# Side-chain replacements in a minibinder against a Fusobacterium DUF2004 protein

The binder covered a largely hydrophobic face of the DUF2004 domain-containing protein from Fusobacterium sp., made of strands with a loop and a short helix at their edges. It was a helical minibinder of 91 residues. All structures described here, and every gain, loss or tie in binding, were estimated by computation and were not measured.

Target sequence: ITKEWVDFHLEELGEVIEEEGLLKECDKKLSLDRQVLSIIKLNRIGIYPEYEDYAIWDYILDDEISGEILVIVTDKNGEIVDITWES

Starting binder sequence: QKIKSSDLNELLREIEEIIQIASQVLLFRLEIDPEDEEEIKEARKVYKEHIKEGKRLLKRLEKIDVDEDLKEYLREVIGFLINMSEYSLSQ

Computed backbone of the complex, before any changes:
Amino acid sequence: ITKEWVDFHLEELGEVIEEEGLLKECDKKLSLDRQVLSIIKLNRIGIYPEYEDYAIWDYILDDEISGEILVIVTDKNGEIVDITWES
Amino acid sequence: QKIKSSDLNELLREIEEIIQIASQVLLFRLEIDPEDEEEIKEARKVYKEHIKEGKRLLKRLEKIDVDEDLKEYLREVIGFLINMSEYSLSQ
Repeated sequence: ITKEWVDFHLEELGEVIEEEGLLKECDKKLSLDRQVLSIIKLNRIGIYPEYEDYAIWDYILDDEISGEILVIVTDKNGEIVDITWES
Repeated sequence: QKIKSSDLNELLREIEEIIQIASQVLLFRLEIDPEDEEEIKEARKVYKEHIKEGKRLLKRLEKIDVDEDLKEYLREVIGFLINMSEYSLSQ
């Protein structure tokens, strides 16, 4: 899911990403996928102590450019139990 | 001894900062190269600093005079953030 989410942004929003210079300061030795991941922002976190899916982390590329959310679900240890893509 | 609301707001602000560090911890798990020893070493420094700051905030939380249900919830949140880094160090 993470790879598909990153590739979507590069394929569909690549022109905007380049125009806005979002990757300008990134380490060029990194793959483009890793460069995109290095600049994502935490949009929201939900903590739910009563549930096995203890925490839900919503990441975005930029709140003005993309409405696509990379959602990471963790248990109470922060172990990743699921990664989903929400629109 | 009661604590003014400005002390609670400052604590909530510092909790937000720790949440941002916890976000870094989580992102390290997604992208860190397990063969890159320098990247791993740097991540472990972040984990240790995060634990230290979280424990400091727990001590401050115990001194703040707020509703006990809210205090218990904030204790749970800060505890979760610390636990993420402790778990990562155990790997």

In the starting model, the binder's first helix lay across target L42, I45, W57, Y59 and I72. Its third helix covered target I47, Y54 and A55 and reached the loop from K76 to E79, while its second helix contributed a salt bridge to target R34. Each round made one replacement in the reference, meaning the best design up to that point.

## Round 1: R to K at position 56

R56, in the binder's second helix, had no persistent contact with the target. With K in its place, the variant was expected to equal the reference in binding, and the replacement was not kept.

K56 did not engage the target either. Exchanging one long, positive side chain for another away from the interface probably left the target facing the same surface.

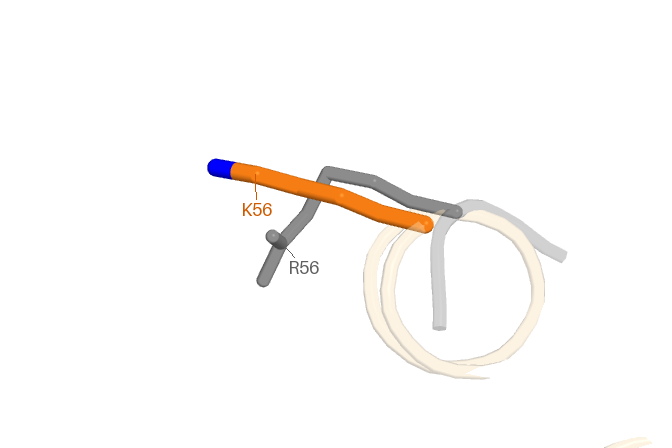
R to K at binder position 56, with the old side chain in gray and the new one in orange; target residues, blue in the close-ups, are too distant to appear here. Only one of the repeated predictions is pictured each time, with dashes for its possible hydrogen bonds; the text follows the consensus of the predictions, so the two can differ.

## Round 2: E to Y at position 31

E31, at the end of the binder's first helix, held target R34 through a backbone hydrogen bond. Relative to the reference, predicted binding improved with Y, and this variant became the new reference.

Y31 kept the backbone bond and also rested against L37 and S38 in the target's helix. Nearby, binder S23 gained contact with target W57 and lost a hydrogen bond to target Y59. The likely benefit was that a broad aromatic ring covered a patch that the charged glutamate had left unused.

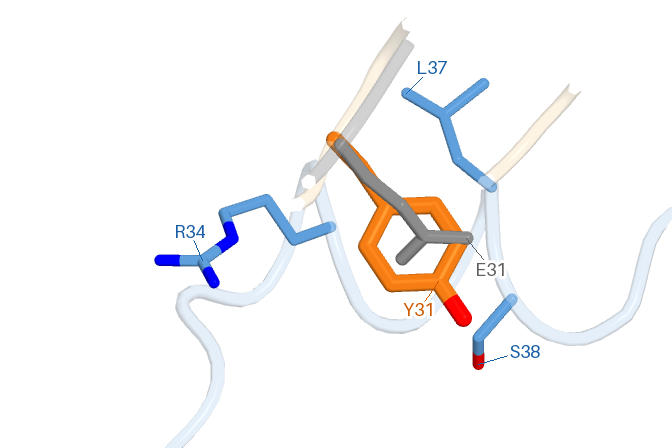
E to Y at binder position 31, shown with target R34, L37 and S38.

## Round 3: Q to R at position 24

Q24, in the binder's first helix, made no lasting contact with the target. After its replacement by R, modelled binding remained comparable, so the reference stood.

R24 only grazed target S38, and binder Y31 lost its own contact with that residue. The longer side chain seemed to trade one peripheral contact for another.

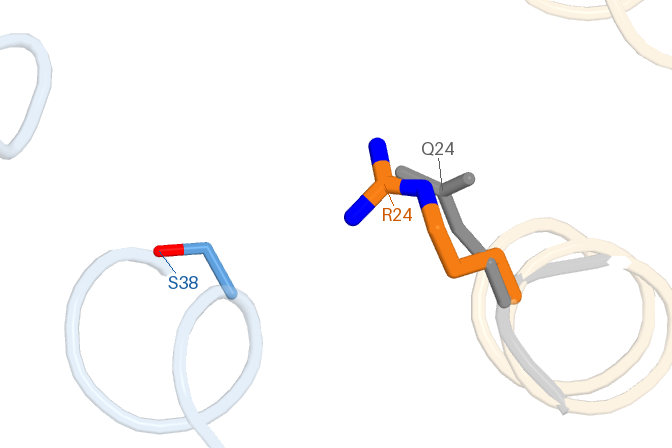
Q to R at binder position 24, shown with target S38.

## Round 4: L to D at position 27

L27, in the binder's first helix, sat against target I40 and Y59. Given D at this position, the variant was expected to fall far short of the reference, and it was discarded.

The aspartate formed a hydrogen bond to target Y59 but gave up the leucine's nonpolar contacts. Binder S23 regained its hydrogen bond to Y59 and lost contact with target W57. Moving a carboxylate out of water and into a hydrophobic site is costly, and the added hydrogen bonds apparently could not pay for it.

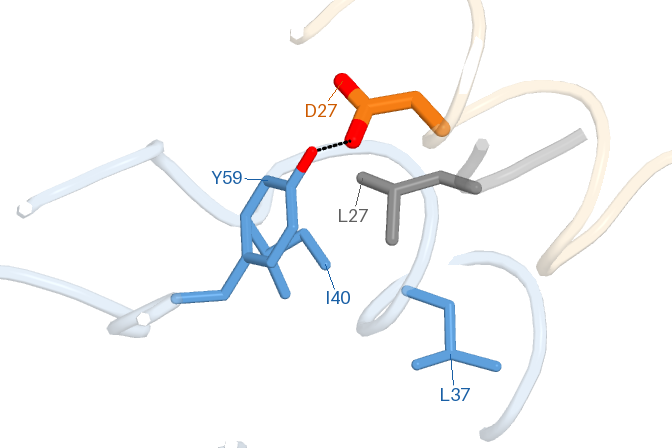
L to D at binder position 27, shown with target L37, I40 and Y59.

## Round 5: E to G at position 39

E39, in the binder's second helix, formed the salt bridge with target R34. With G there, computed binding was about unchanged, and the reference kept its glutamate.

G39 had no steady contact with the target, and binder D36 now lay near the like-charged target D27. The salt bridge therefore appeared to be worth little overall, as is common for ion pairs exposed to water.

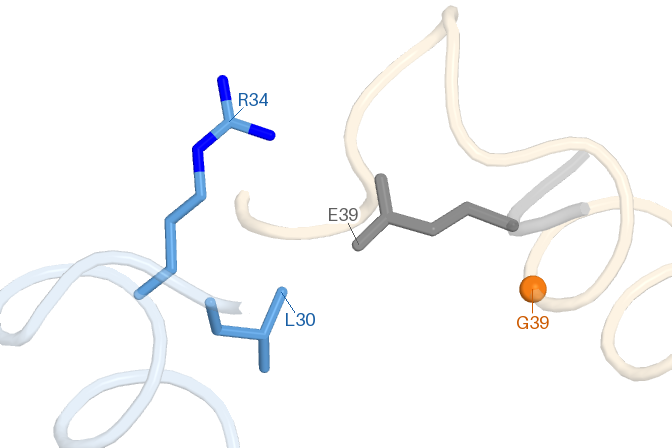
E to G at binder position 39, shown with target L30 and R34.

## Round 6: L to F at position 30

Binder L30, late in the first helix, touched target I72 and I80. Predicted binding deteriorated after the change to F, which was not carried forward.

F30 still met target I80 and reached target T2 and I83, but it no longer touched I72. The ring may have been too bulky for the leucine's place and turned toward other residues. Reaching more of the target did not amount to a better fit.

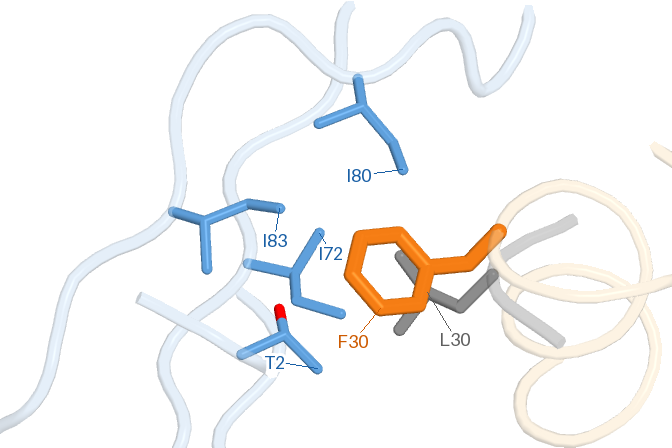
L to F at binder position 30, shown with target T2, I72, I80 and I83.

## Round 7: Y to M at position 31

Binder Y31 lay against target L37 and S38, with its backbone bonded to target R34. The variant carrying M was expected to bind less well than the reference, so the tyrosine stayed.

M31 preserved the backbone bond and the contact with L37, but not the one with S38. Binder R29 also lost a hydrogen bond to the backbone of target N77. Since E, Y and M all made the same bond to R34, tyrosine's advantage probably came from its ring, which covered the target helix more fully than a thin, flexible chain.

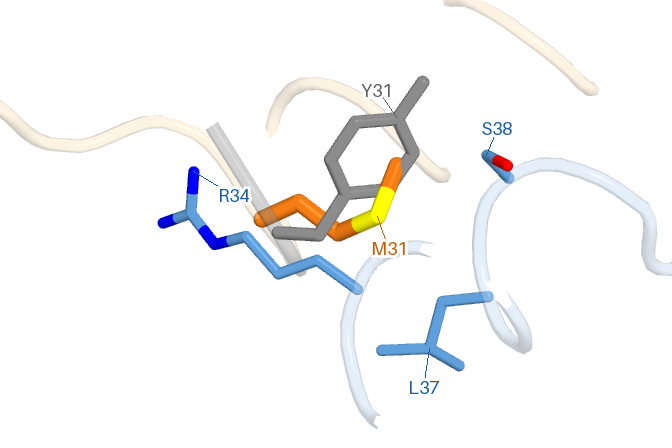
Y to M at binder position 31, shown with target R34, L37 and S38.

## Round 8: E to K at position 38

E38, in the binder's second helix, had no sustained contact with the target. Modelled binding held level when K took its place, and the reference was retained.

K38 found no partner either. Even a reversal of charge made little difference, presumably because this side chain faced solvent.

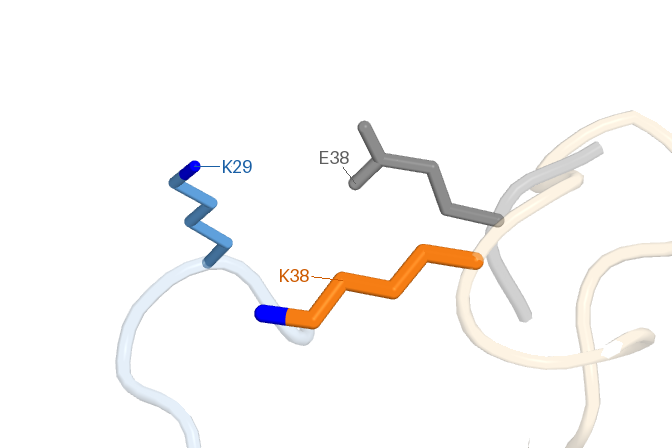
E to K at binder position 38, shown with target K29.

## Round 9: E to Q at position 39

Binder E39 still paired with target R34 in the reference. After its replacement by Q, computed binding improved. This variant, which also carried Y31, became the reference.

Q39 gave up the salt bridge and only brushed target D27 and L30. A neutral amide might suit the neighbourhood of the acidic D27 better than a carboxylate. Removing the charge could not be the whole explanation, however, because glycine had done that with no predicted gain. Glutamine may also have preserved the helix better than glycine, but its faint contacts did not settle the matter.

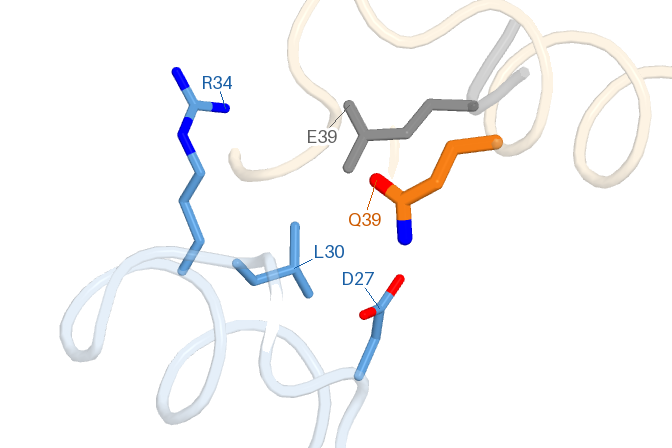
E to Q at binder position 39, shown with target D27, L30 and R34.

## Round 10: N to H at position 83

N83, in the binder's third helix, made hydrogen bonds to target N77 and to the backbone of target K76. Given H instead, the variant was expected to match the reference, and it was not adopted.

H83 kept a hydrogen bond to N77 and leaned against that residue, while the bond to K76 disappeared. The added ring contact may have roughly offset the lost bond.

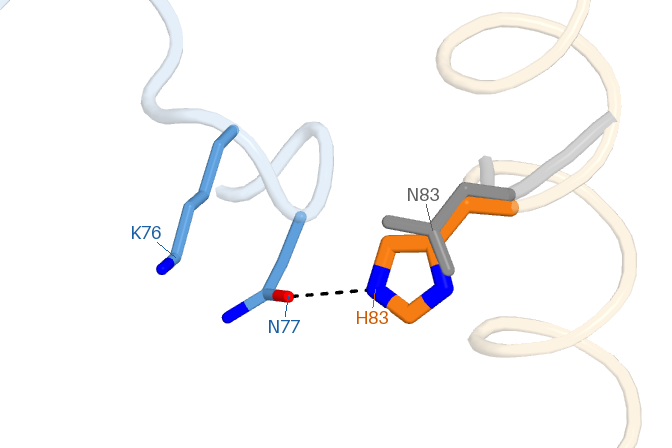
N to H at binder position 83, shown with target K76 and N77.

## Round 11: Q to R at position 24, with Q39 present

Binder Q24 still had no regular partner on the target, and R was tried again in the updated reference. Predicted binding stayed about the same, and Q24 remained.

This time R24 formed a hydrogen bond to the backbone of target S38. A bond made by a flexible side chain at the rim competes with water, which may explain why it added so little.

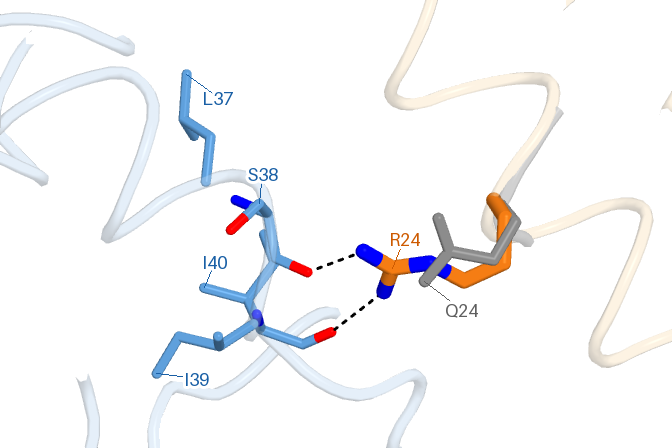
Q to R at binder position 24, shown with target L37, S38, I39 and I40.

## Round 12: R to E at position 60

R60, in the binder's second helix, lay clear of the target. Modelled binding after the switch to E remained comparable, leaving the reference as it was.

E60 was likewise out of contact. The position was probably too remote for the sign of its charge to matter.

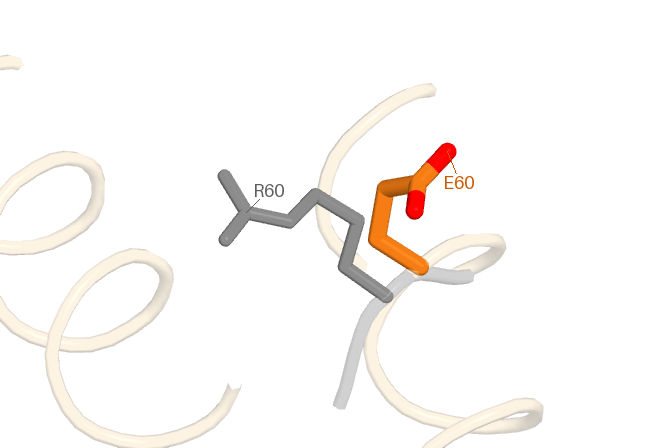
R to E at binder position 60, with no target residue near enough to be drawn.

## Round 13: L to I at position 26

L26, in the binder's first helix, nestled among target W57, Y59, I72, T74 and I80. With I in its place, the variant was expected to fall short of the reference and was set aside.

I26 retained W57, Y59 and I72 and picked up target G78, but lost T74 and I80. Binder L30 gained contact with target I72. Isoleucine is as large as leucine but branches closer to the backbone, so the result suggested that this pocket selected for shape as well as hydrophobicity.

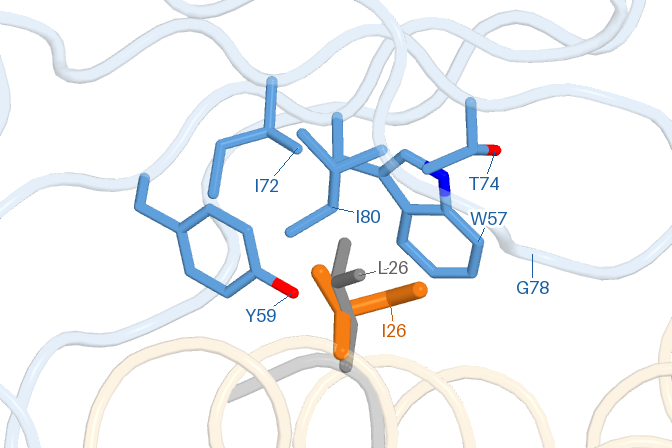
L to I at binder position 26, shown with target W57, Y59, I72, T74, G78 and I80.

## Round 14: F to W at position 80

F80, in the binder's third helix, filled a site lined by target I47, Y54, A55, W57 and K76. Computed binding declined with W, and the phenylalanine was kept.

W80 made hydrogen bonds to the backbone of target D75 and K76 but lost contact with I47. Binder N83 also lost its bonds to target K76 and N77. The larger ring seemed to gain its polar contacts at the expense of both the hydrophobic fit and its neighbour's hold on the loop.

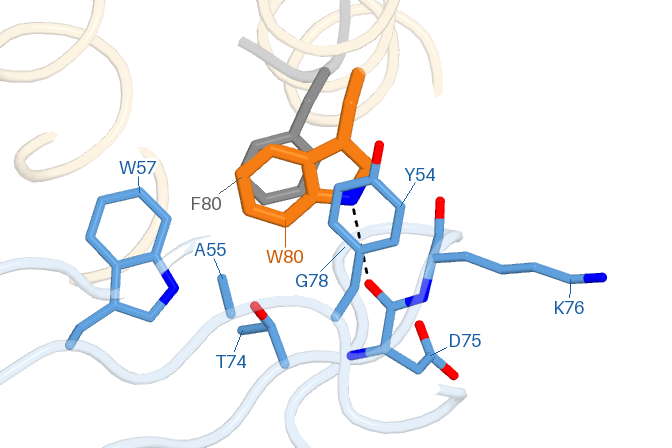
F to W at binder position 80, shown with target Y54, A55, W57, T74, D75, K76 and G78.

## Round 15: L to F at position 27

Binder L27 rested on target I40 and Y59. After the change to F, predicted binding deteriorated sharply, and the variant was dropped.

F27 touched the same target residues, but its neighbours suffered. Binder S23 lost its contact with target L42 and its backbone hydrogen bond to target Y59, and binder L26 came away from target T74. The ring may have propped the first helix off the surface. Together with the aspartate result, this pointed to a site needing a nonpolar side chain of limited size.

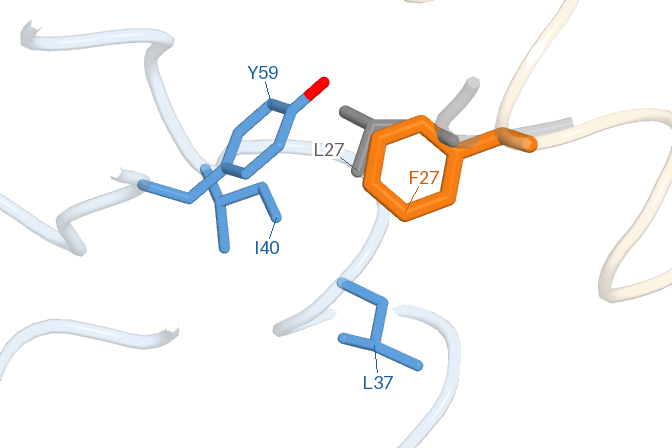
L to F at binder position 27, shown with target L37, I40 and Y59.

## Round 16: S to K at position 23

S23, in the binder's first helix, touched target L42 and Y59, and hydrogen-bonded to Y59 through both backbone and side chain. Given K here, the variant was expected to bind far more weakly than the reference, and it was not kept.

K23 retained the contacts with L42 and Y59 and the backbone bond. It lost the side-chain bond to Y59 and formed one to the backbone of target I40. That exchange alone seemed too modest to explain so large a drop. More likely, a long, charged side chain was poorly accommodated in a close, mostly nonpolar space.

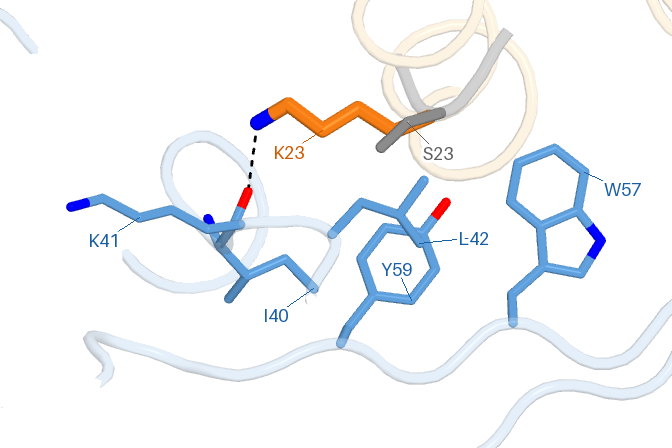
S to K at binder position 23, shown with target I40, K41, L42, W57 and Y59.

## The final design and what the target favors

The best design overall was the reference from round 9, carrying E to Y at position 31 and E to Q at position 39. It was predicted to bind far better than the starting design, and its interface was modelled with confidence.

Final binder sequence: QKIKSSDLNELLREIEEIIQIASQVLLFRLYIDPEDEEQIKEARKVYKEHIKEGKRLLKRLEKIDVDEDLKEYLREVIGFLINMSEYSLSQ

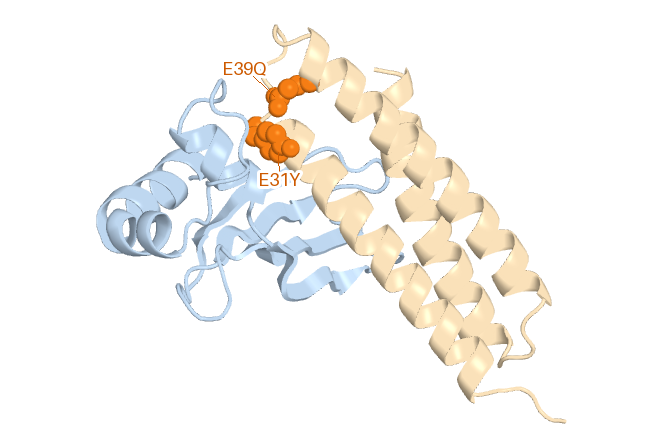
The whole final complex, with the target in pale blue, the binder in pale orange and the side chains that differ from the start as orange spheres.

The predictions favored a closely fitted hydrophobic centre. In the binder's first helix, this meant a small serine at 23 against target L42 and Y59, leucine at 26 in the pocket by target W57 and I72, leucine at 27 on target I40 and Y59, and leucine at 30 on target I80. In the third helix, it meant phenylalanine at 80, between target I47 and the K76 loop. Binder A22, Y73, E76, V77, M84 and Y87 also contacted the target, but their preferences were not tested.

Both predicted gains came at the edge, near the target's helix. Binder position 31 favored an aromatic ring over target L37 and S38, and position 39 favored neutral glutamine over the glutamate that paired with target R34. Position 83 accepted either N or H as a hydrogen-bond partner for target N77, and the replacements tried at 24, 38, 56 and 60 made little difference.

The predictions argued against placing charged side chains at binder positions 23 or 27, enlarging the side chains at 27, 30 or 80, moving the branch point at 26, and giving up a snug nonpolar fit for an extra hydrogen bond.